# Refining a minibinder against a single-stranded DNA-binding protein

The binder covers a surface on the single-stranded DNA-binding protein from Thermoleophilia where a short helix lies beside a strand and the loop that follows it. Alanines, a tyrosine and a phenylalanine offer nonpolar contact, arginines supply positive charge, and exposed backbone is available for hydrogen bonds.

Target sequence: MSTSGPAVNSITLVGHLTSDPVLRNLQDGRSVCDMRLAVNDPRDQPPLYIDVATFGASAEACAKYLAKGRQIAVTGRLLYREWEADDGTRRSKHQVVGRVRFGARPDDAGQPADTEQPAESESEVEAF

The 72-residue minibinder meets this surface mainly with its first and third helices.

Starting sequence: SSFAEALFEFARRMIDEALEKNPAAYESFRKFYDKNYSRMKKAFKSGKISEREFEAEAIKMMNLVMEAIDSQ

All structures and binding changes described here are computational predictions, not experimental observations. Each variant makes one replacement in the working design, meaning the best design so far, and is compared with it.

## Variant 1: E67S

Glu67, in the binder's third helix, forms a salt bridge with target Arg101. Predicted affinity after E67S is greatly reduced. No reliable bound arrangement emerges, plausibly because serine has neither the charge nor the reach to engage the arginine.

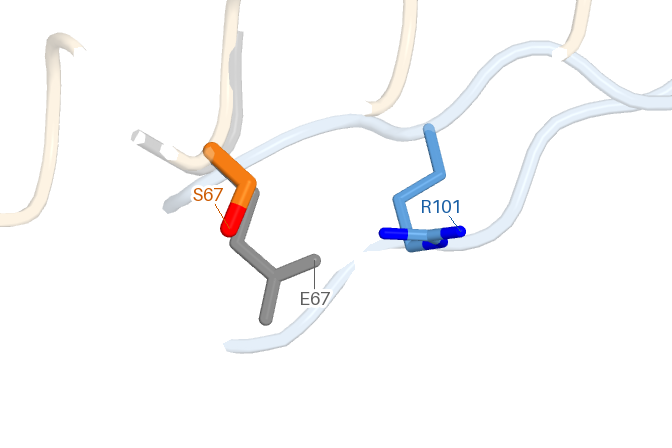
E67S beside target Arg101, with the old side chain gray, the new one orange and the target's residues blue. Here and below, any dashes link polar atoms that lie close in one sampled model; the discussion ignores those that don't recur across predictions.

## Variant 2: M66F

Binder Met66, also in the third helix, rests against target Ser58 and Phe102. For M66F, the computed call is much worse. The binder's placement becomes uncertain, and a rigid ring may fit this space less well than flexible methionine.

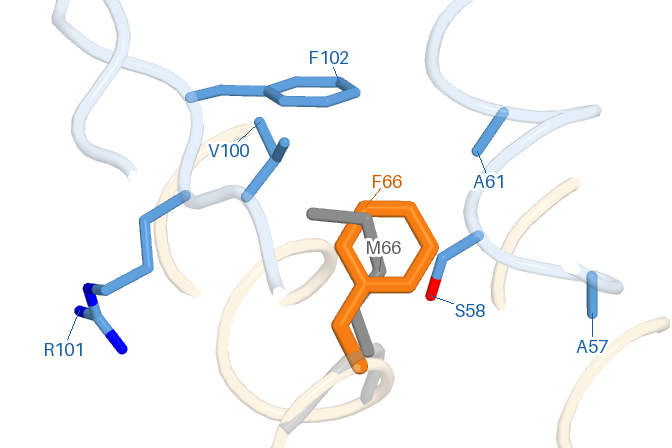
M66F laid onto the earlier design's pose, with target residues including Ser58, Ala61 and Phe102.

## Variant 3: E55K

Earlier in the third helix, binder Glu55 makes a salt bridge with target Arg105. When E55K enters the working design, predicted binding is greatly weakened. The complex cannot be modelled with confidence, probably because the charge reversal turns attraction into repulsion.

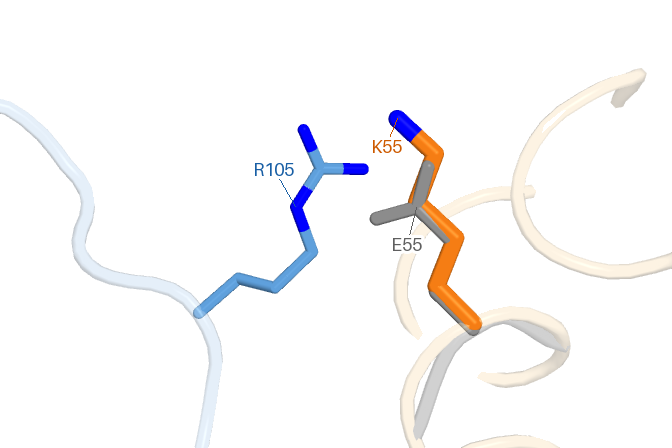
E55K laid onto the earlier design's pose, beside target Arg105.

## Variant 4: E67H

Histidine now replaces binder Glu67, the partner of target Arg101. Modelled affinity after E67H falls sharply, and no dependable pose is found. Histidine is larger than serine but likewise lacks a negative charge, which suggests that bulk cannot stand in for the acid.

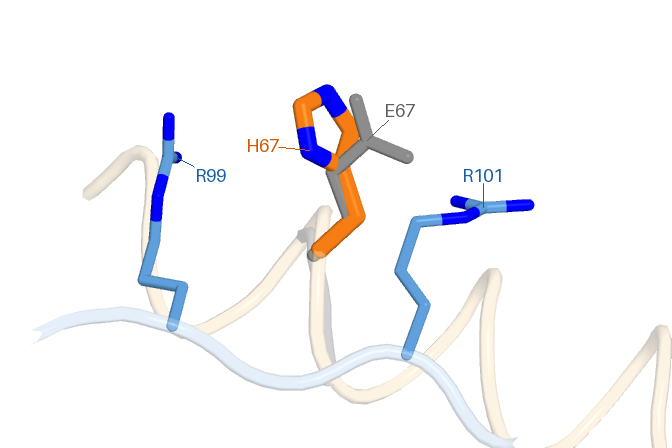
E67H laid onto the earlier design's pose, near target Arg99 and Arg101.

## Variant 5: A6S

Ala6, in the binder's first helix, hydrogen-bonds through its backbone to target Tyr65. For A6S, the predicted verdict is much better, and Ser6 joins the working design.

Serine keeps the backbone bond, adds a side-chain hydrogen bond to the same tyrosine and nestles against it. Its small hydroxyl probably secures an existing contact without demanding much extra room.

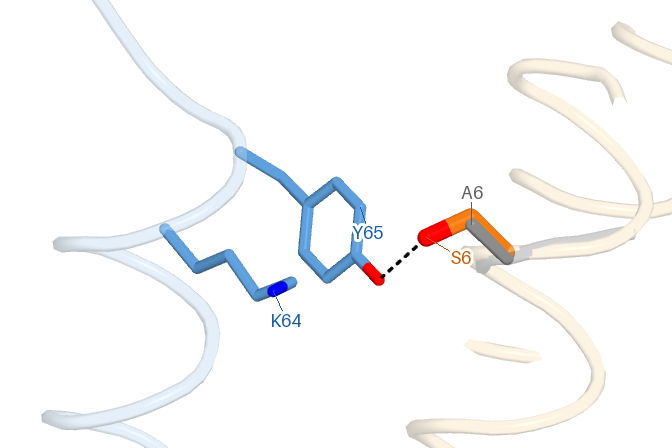
A6S with target Lys64 and Tyr65, the old binder laid onto the new pose.

## Variant 6: M66F

With Ser6 in place, phenylalanine again replaces binder Met66, which touches target Ser58 and Phe102. When M66F is introduced, predicted binding is weakened, so methionine stays.

The ring keeps both partners and also reaches target Ala61 and Arg101, while binder Asp70 gains a salt bridge to that arginine. However, binder Met62 loses target Ala61, and Asp70 loses its hydrogen bond to target Ser58. The larger side chain seems to gain contacts at its neighbours' expense.

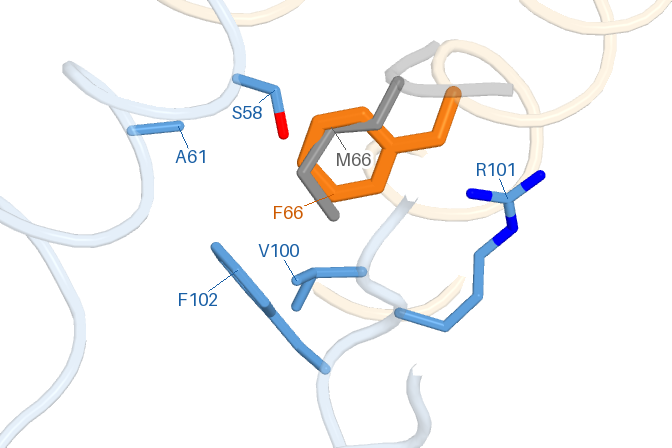
M66F among target Ser58, Ala61, Val100, Arg101 and Phe102.

## Variant 7: L7N

Leu7, in the binder's first helix, lies against target Tyr65. Expected affinity after L7N is far lower, with no trustworthy model of the complex. Asparagine is close to leucine in size, but its polar amide is probably a poor partner for the aromatic ring.

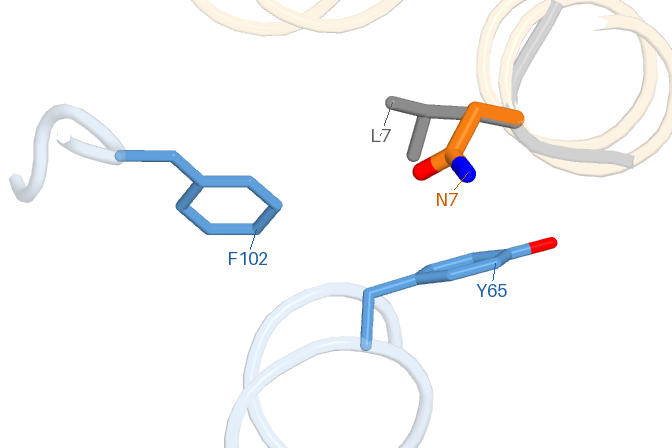
L7N laid onto the earlier design's pose, near target Tyr65 and Phe102.

## Variant 8: F10L

From the first helix, binder Phe10 spans Glu60, Ala61, Lys64 and Tyr65 on the target's helix. The computed call on F10L is much worse.

Of those partners, leucine retains only Ala61, and binder Ser6 loses its side-chain hydrogen bond to target Tyr65. New contacts from binder Met66 and Asp70 to target Arg101 do not compensate. The broad ring appears to cover this helix in a way leucine cannot.

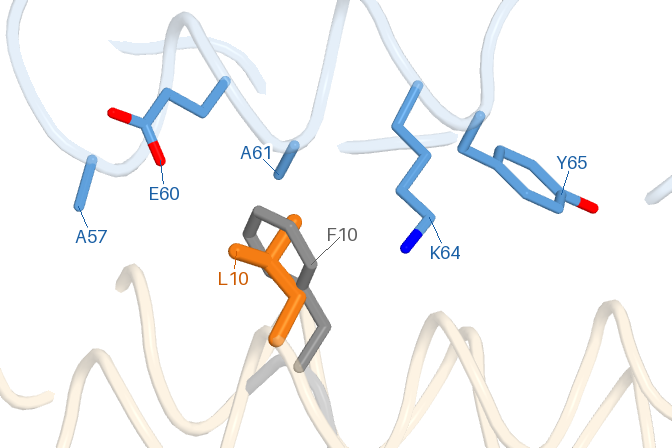
F10L with target Ala57, Glu60, Ala61, Lys64 and Tyr65.

## Variant 9: M14Q

One helical turn farther along, binder Met14 touches target Ala57. When M14Q is made in the working design, modelled binding is much weaker.

Glutamine still meets that alanine, but the surroundings shift. Binder Phe10, Met66 and Asp70 lose contacts with target Lys64, Phe102 and Ser58, respectively, although others appear, including a salt bridge from Asp70 to target Arg99. An amide against a methyl group may unsettle the nearby packing.

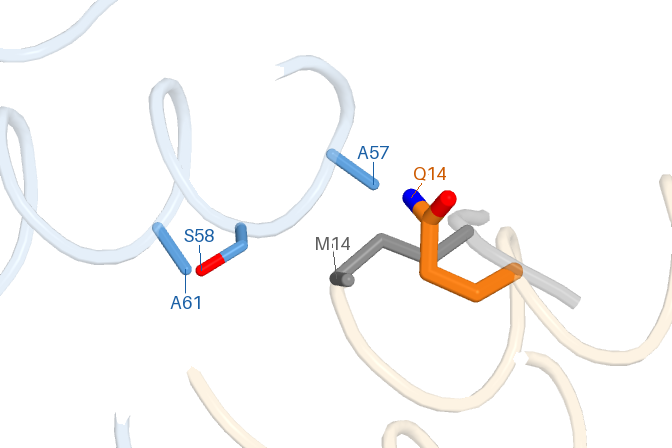
M14Q with target Ala57, Ser58 and Ala61.

## Variant 10: F3M

Near the start of the first helix, binder Phe3 leans on target Arg105. Predicted affinity after F3M drops steeply. Methionine touches the same arginine, so the contacts do not explain the loss. One possibility is that a flat aromatic face suits the arginine's charged group better.

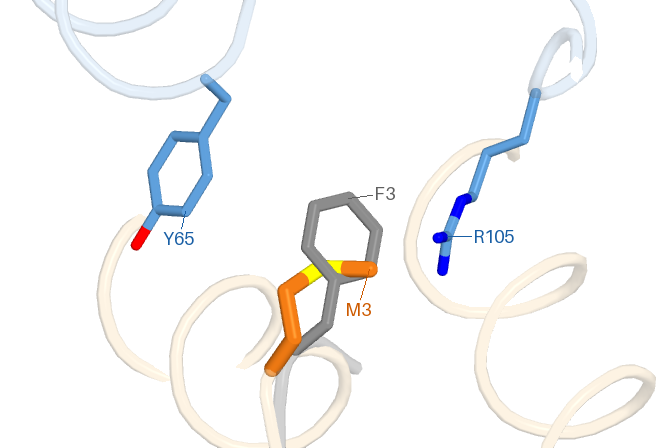
F3M with target Tyr65 and Arg105.

## Variant 11: N63L

Asn63, in the binder's third helix, sits against target Arg101 and Phe102 and hydrogen-bonds to the latter's backbone. For N63L, the prediction is much worse, and the binder finds no convincing position. Leucine has a similar shape but cannot make that bond, which likely leaves a target backbone group without a partner.

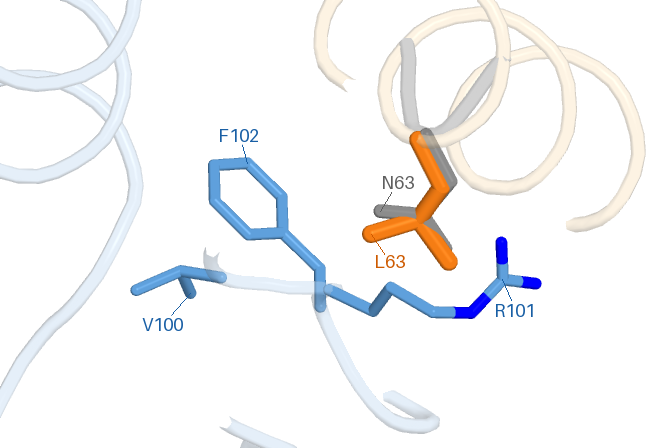
N63L laid onto the earlier design's pose, with target Val100, Arg101 and Phe102.

## Variant 12: M62K

The adjacent binder residue, Met62, contacts target Ala61 and Phe102. When M62K is introduced, binding is predicted to weaken greatly. The bound arrangement is uncertain, but the likely cost is burying lysine's charge in a nonpolar patch.

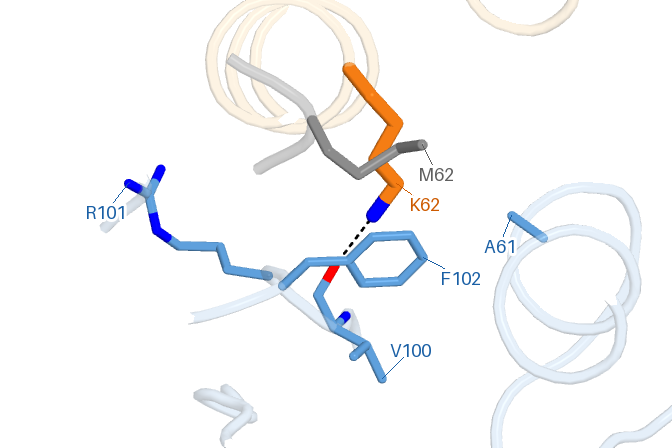
M62K with target Ala61, Val100, Arg101 and Phe102.

## Variant 13: S71D

Ser71, in the binder's terminal loop, hydrogen-bonds to target Arg99. Predicted affinity after S71D is improved, and Asp71 is carried forward alongside Ser6.

Aspartate lies against target Gly56 and hydrogen-bonds to the backbone of target Ala57 and Ser58, as well as to that serine's side chain. These residues begin the target's helix, where free backbone NH groups welcome a negative charge, so the aspartate probably acts as a helix cap.

The rest of the tail adjusts. The backbones of binder Asp71 and Gln72 bond to target Arg30, Gln72 also bonds to target Thr54, and binder Glu67 meets target Arg99. Binder Asp70 gives up its contacts with target Ser58 and Arg99.

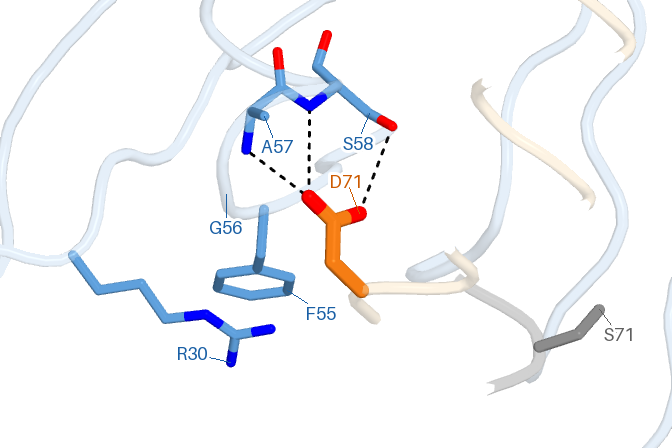
S71D with target Arg30, Phe55, Gly56, Ala57 and Ser58, the old binder laid onto the new pose.

## Variant 14: L7W

Tryptophan replaces binder Leu7, which rests on target Tyr65. The computed call on L7W is much worse, with no reliable docking. The large ring is probably too bulky. Together with the asparagine result, this suggests that both size and nonpolar character matter here.

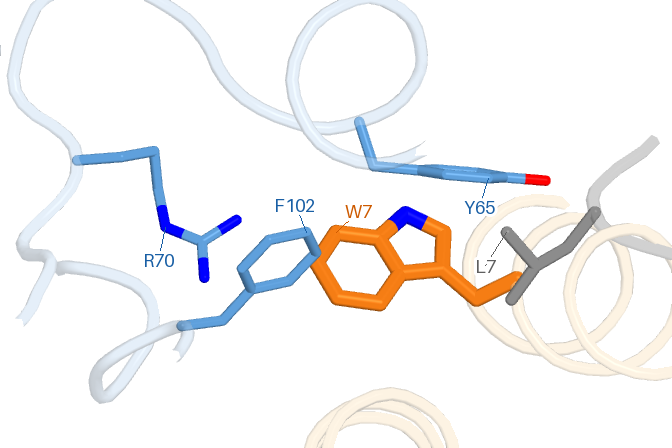
L7W with target Tyr65, Arg70 and Phe102.

## Variant 15: E67V

In the working design, binder Glu67 now lies along target Arg99. When E67V is introduced, predicted binding is sharply weakened.

Valine only grazes target Arg99 and Arg101. Binder Asp71 loses its bond to the side chain of target Ser58, though binder Gln72 gains contact with target Phe55. As with serine and histidine, the likely problem is the loss of a long, acidic side chain beside the arginines.

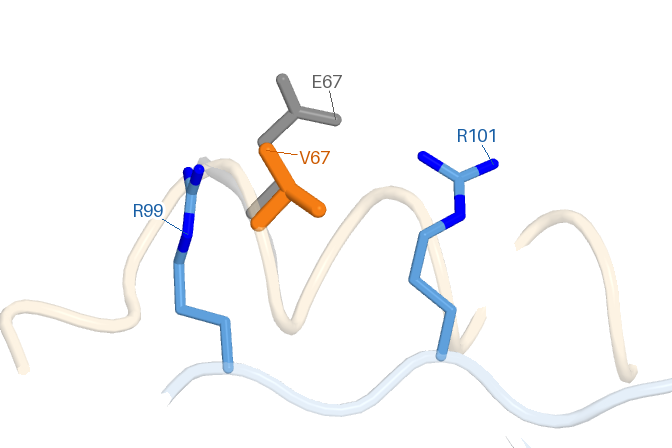
E67V with target Arg99 and Arg101.

## Variant 16: L7N

Asparagine again replaces binder Leu7 against target Tyr65, this time with Asp71 present. Modelled affinity after L7N is greatly reduced, and the pose is again uncertain. The new bonds at the tail apparently cannot offset the loss of nonpolar contact in the first helix.

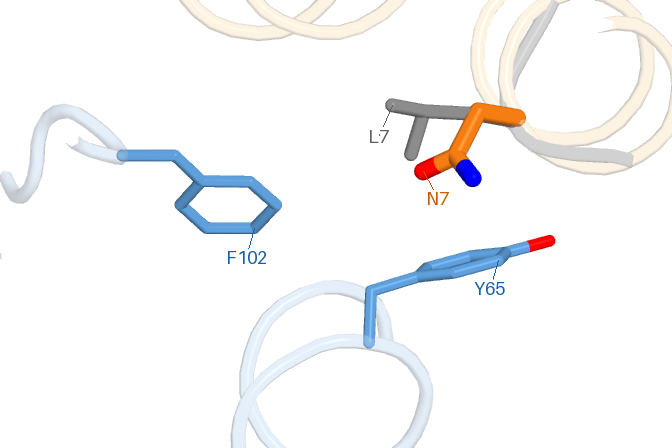
L7N laid onto the earlier design's pose, beside target Tyr65 and Phe102.

## Variant 17: N63I

Binder Asn63 still touches target Arg101 and Phe102 and bonds to the phenylalanine's backbone. For N63I, the predicted verdict is much worse, and no credible complex results. Isoleucine, like leucine, has no side-chain amide, which supports the inference that the hydrogen bond matters.

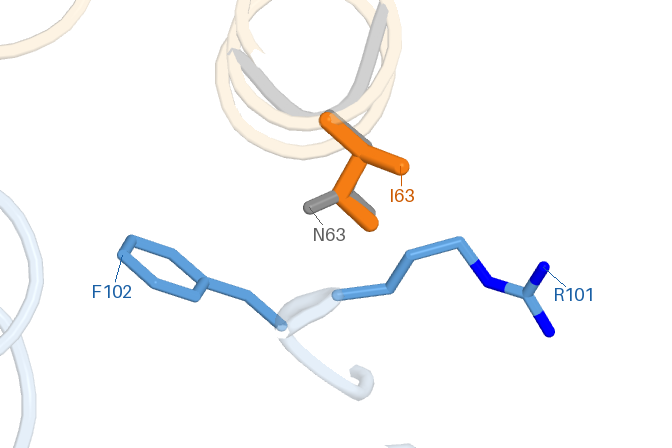
N63I laid onto the earlier design's pose, with target Arg101 and Phe102.

## Variant 18: F3Q

Binder Phe3 now contacts both Tyr65 and Arg105 of the target. When F3Q enters the working design, expected binding is far weaker.

Glutamine merely brushes the arginine, and binder Ser6 loses all its contacts with the tyrosine. Binder Glu55 and Ile59 meet that tyrosine instead, and binder Asp70 regains target Arg99. Since methionine also fares poorly here, the aromatic ring may help organize this end of the interface.

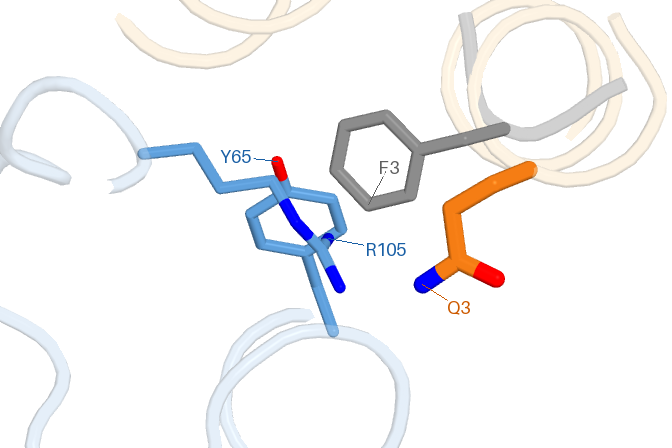
F3Q with target Tyr65 and Arg105.

## The resulting design

The best design overall is A6S+S71D. Its interface is modelled with confidence, and it is predicted to bind far better than the starting design.

Final sequence: SSFAESLFEFARRMIDEALEKNPAAYESFRKFYDKNYSRMKKAFKSGKISEREFEAEAIKMMNLVMEAIDDQ

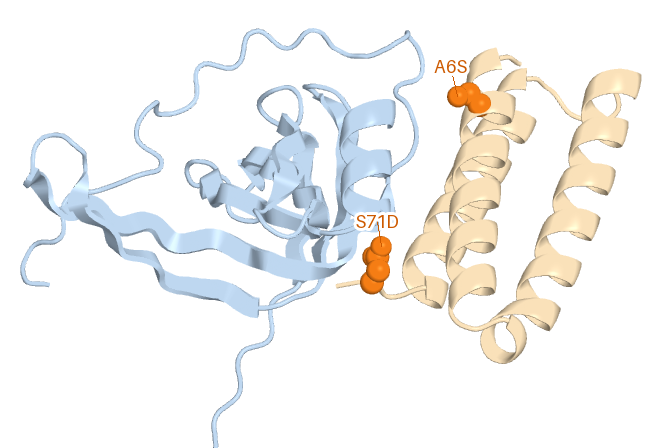
The whole final complex, with the target pale blue, the binder pale orange and the side chains changed by A6S+S71D as orange spheres.

## What this target wants from a binder

The predictions favor a closely fitted nonpolar core. On the binder, that means aromatic rings at positions 3 and 10, a medium-sized leucine at 7 against target Tyr65, and flexible methionines at 14, 62 and 66 over the patch formed by target Ala57, Ser58, Ala61 and Phe102. Binder Ile59 also touches target Phe102, but no variant tests it.

Around that core, they favor well-placed polar groups: a small hydroxyl at binder position 6 for target Tyr65, an amide at 63 for the backbone of target Phe102, and an aspartate at 71 for the start of the target's helix. Glutamates at binder positions 55 and 67 complement the target's arginines.

The predictions argue against putting polar or charged groups in the core, enlarging binder positions 7 or 66, removing the rings at 3 or 10, giving up the acids at 55 or 67, and trading the amide at 63 for a hydrocarbon. Both predicted gains come from small polar side chains that add hydrogen bonds while leaving the core intact.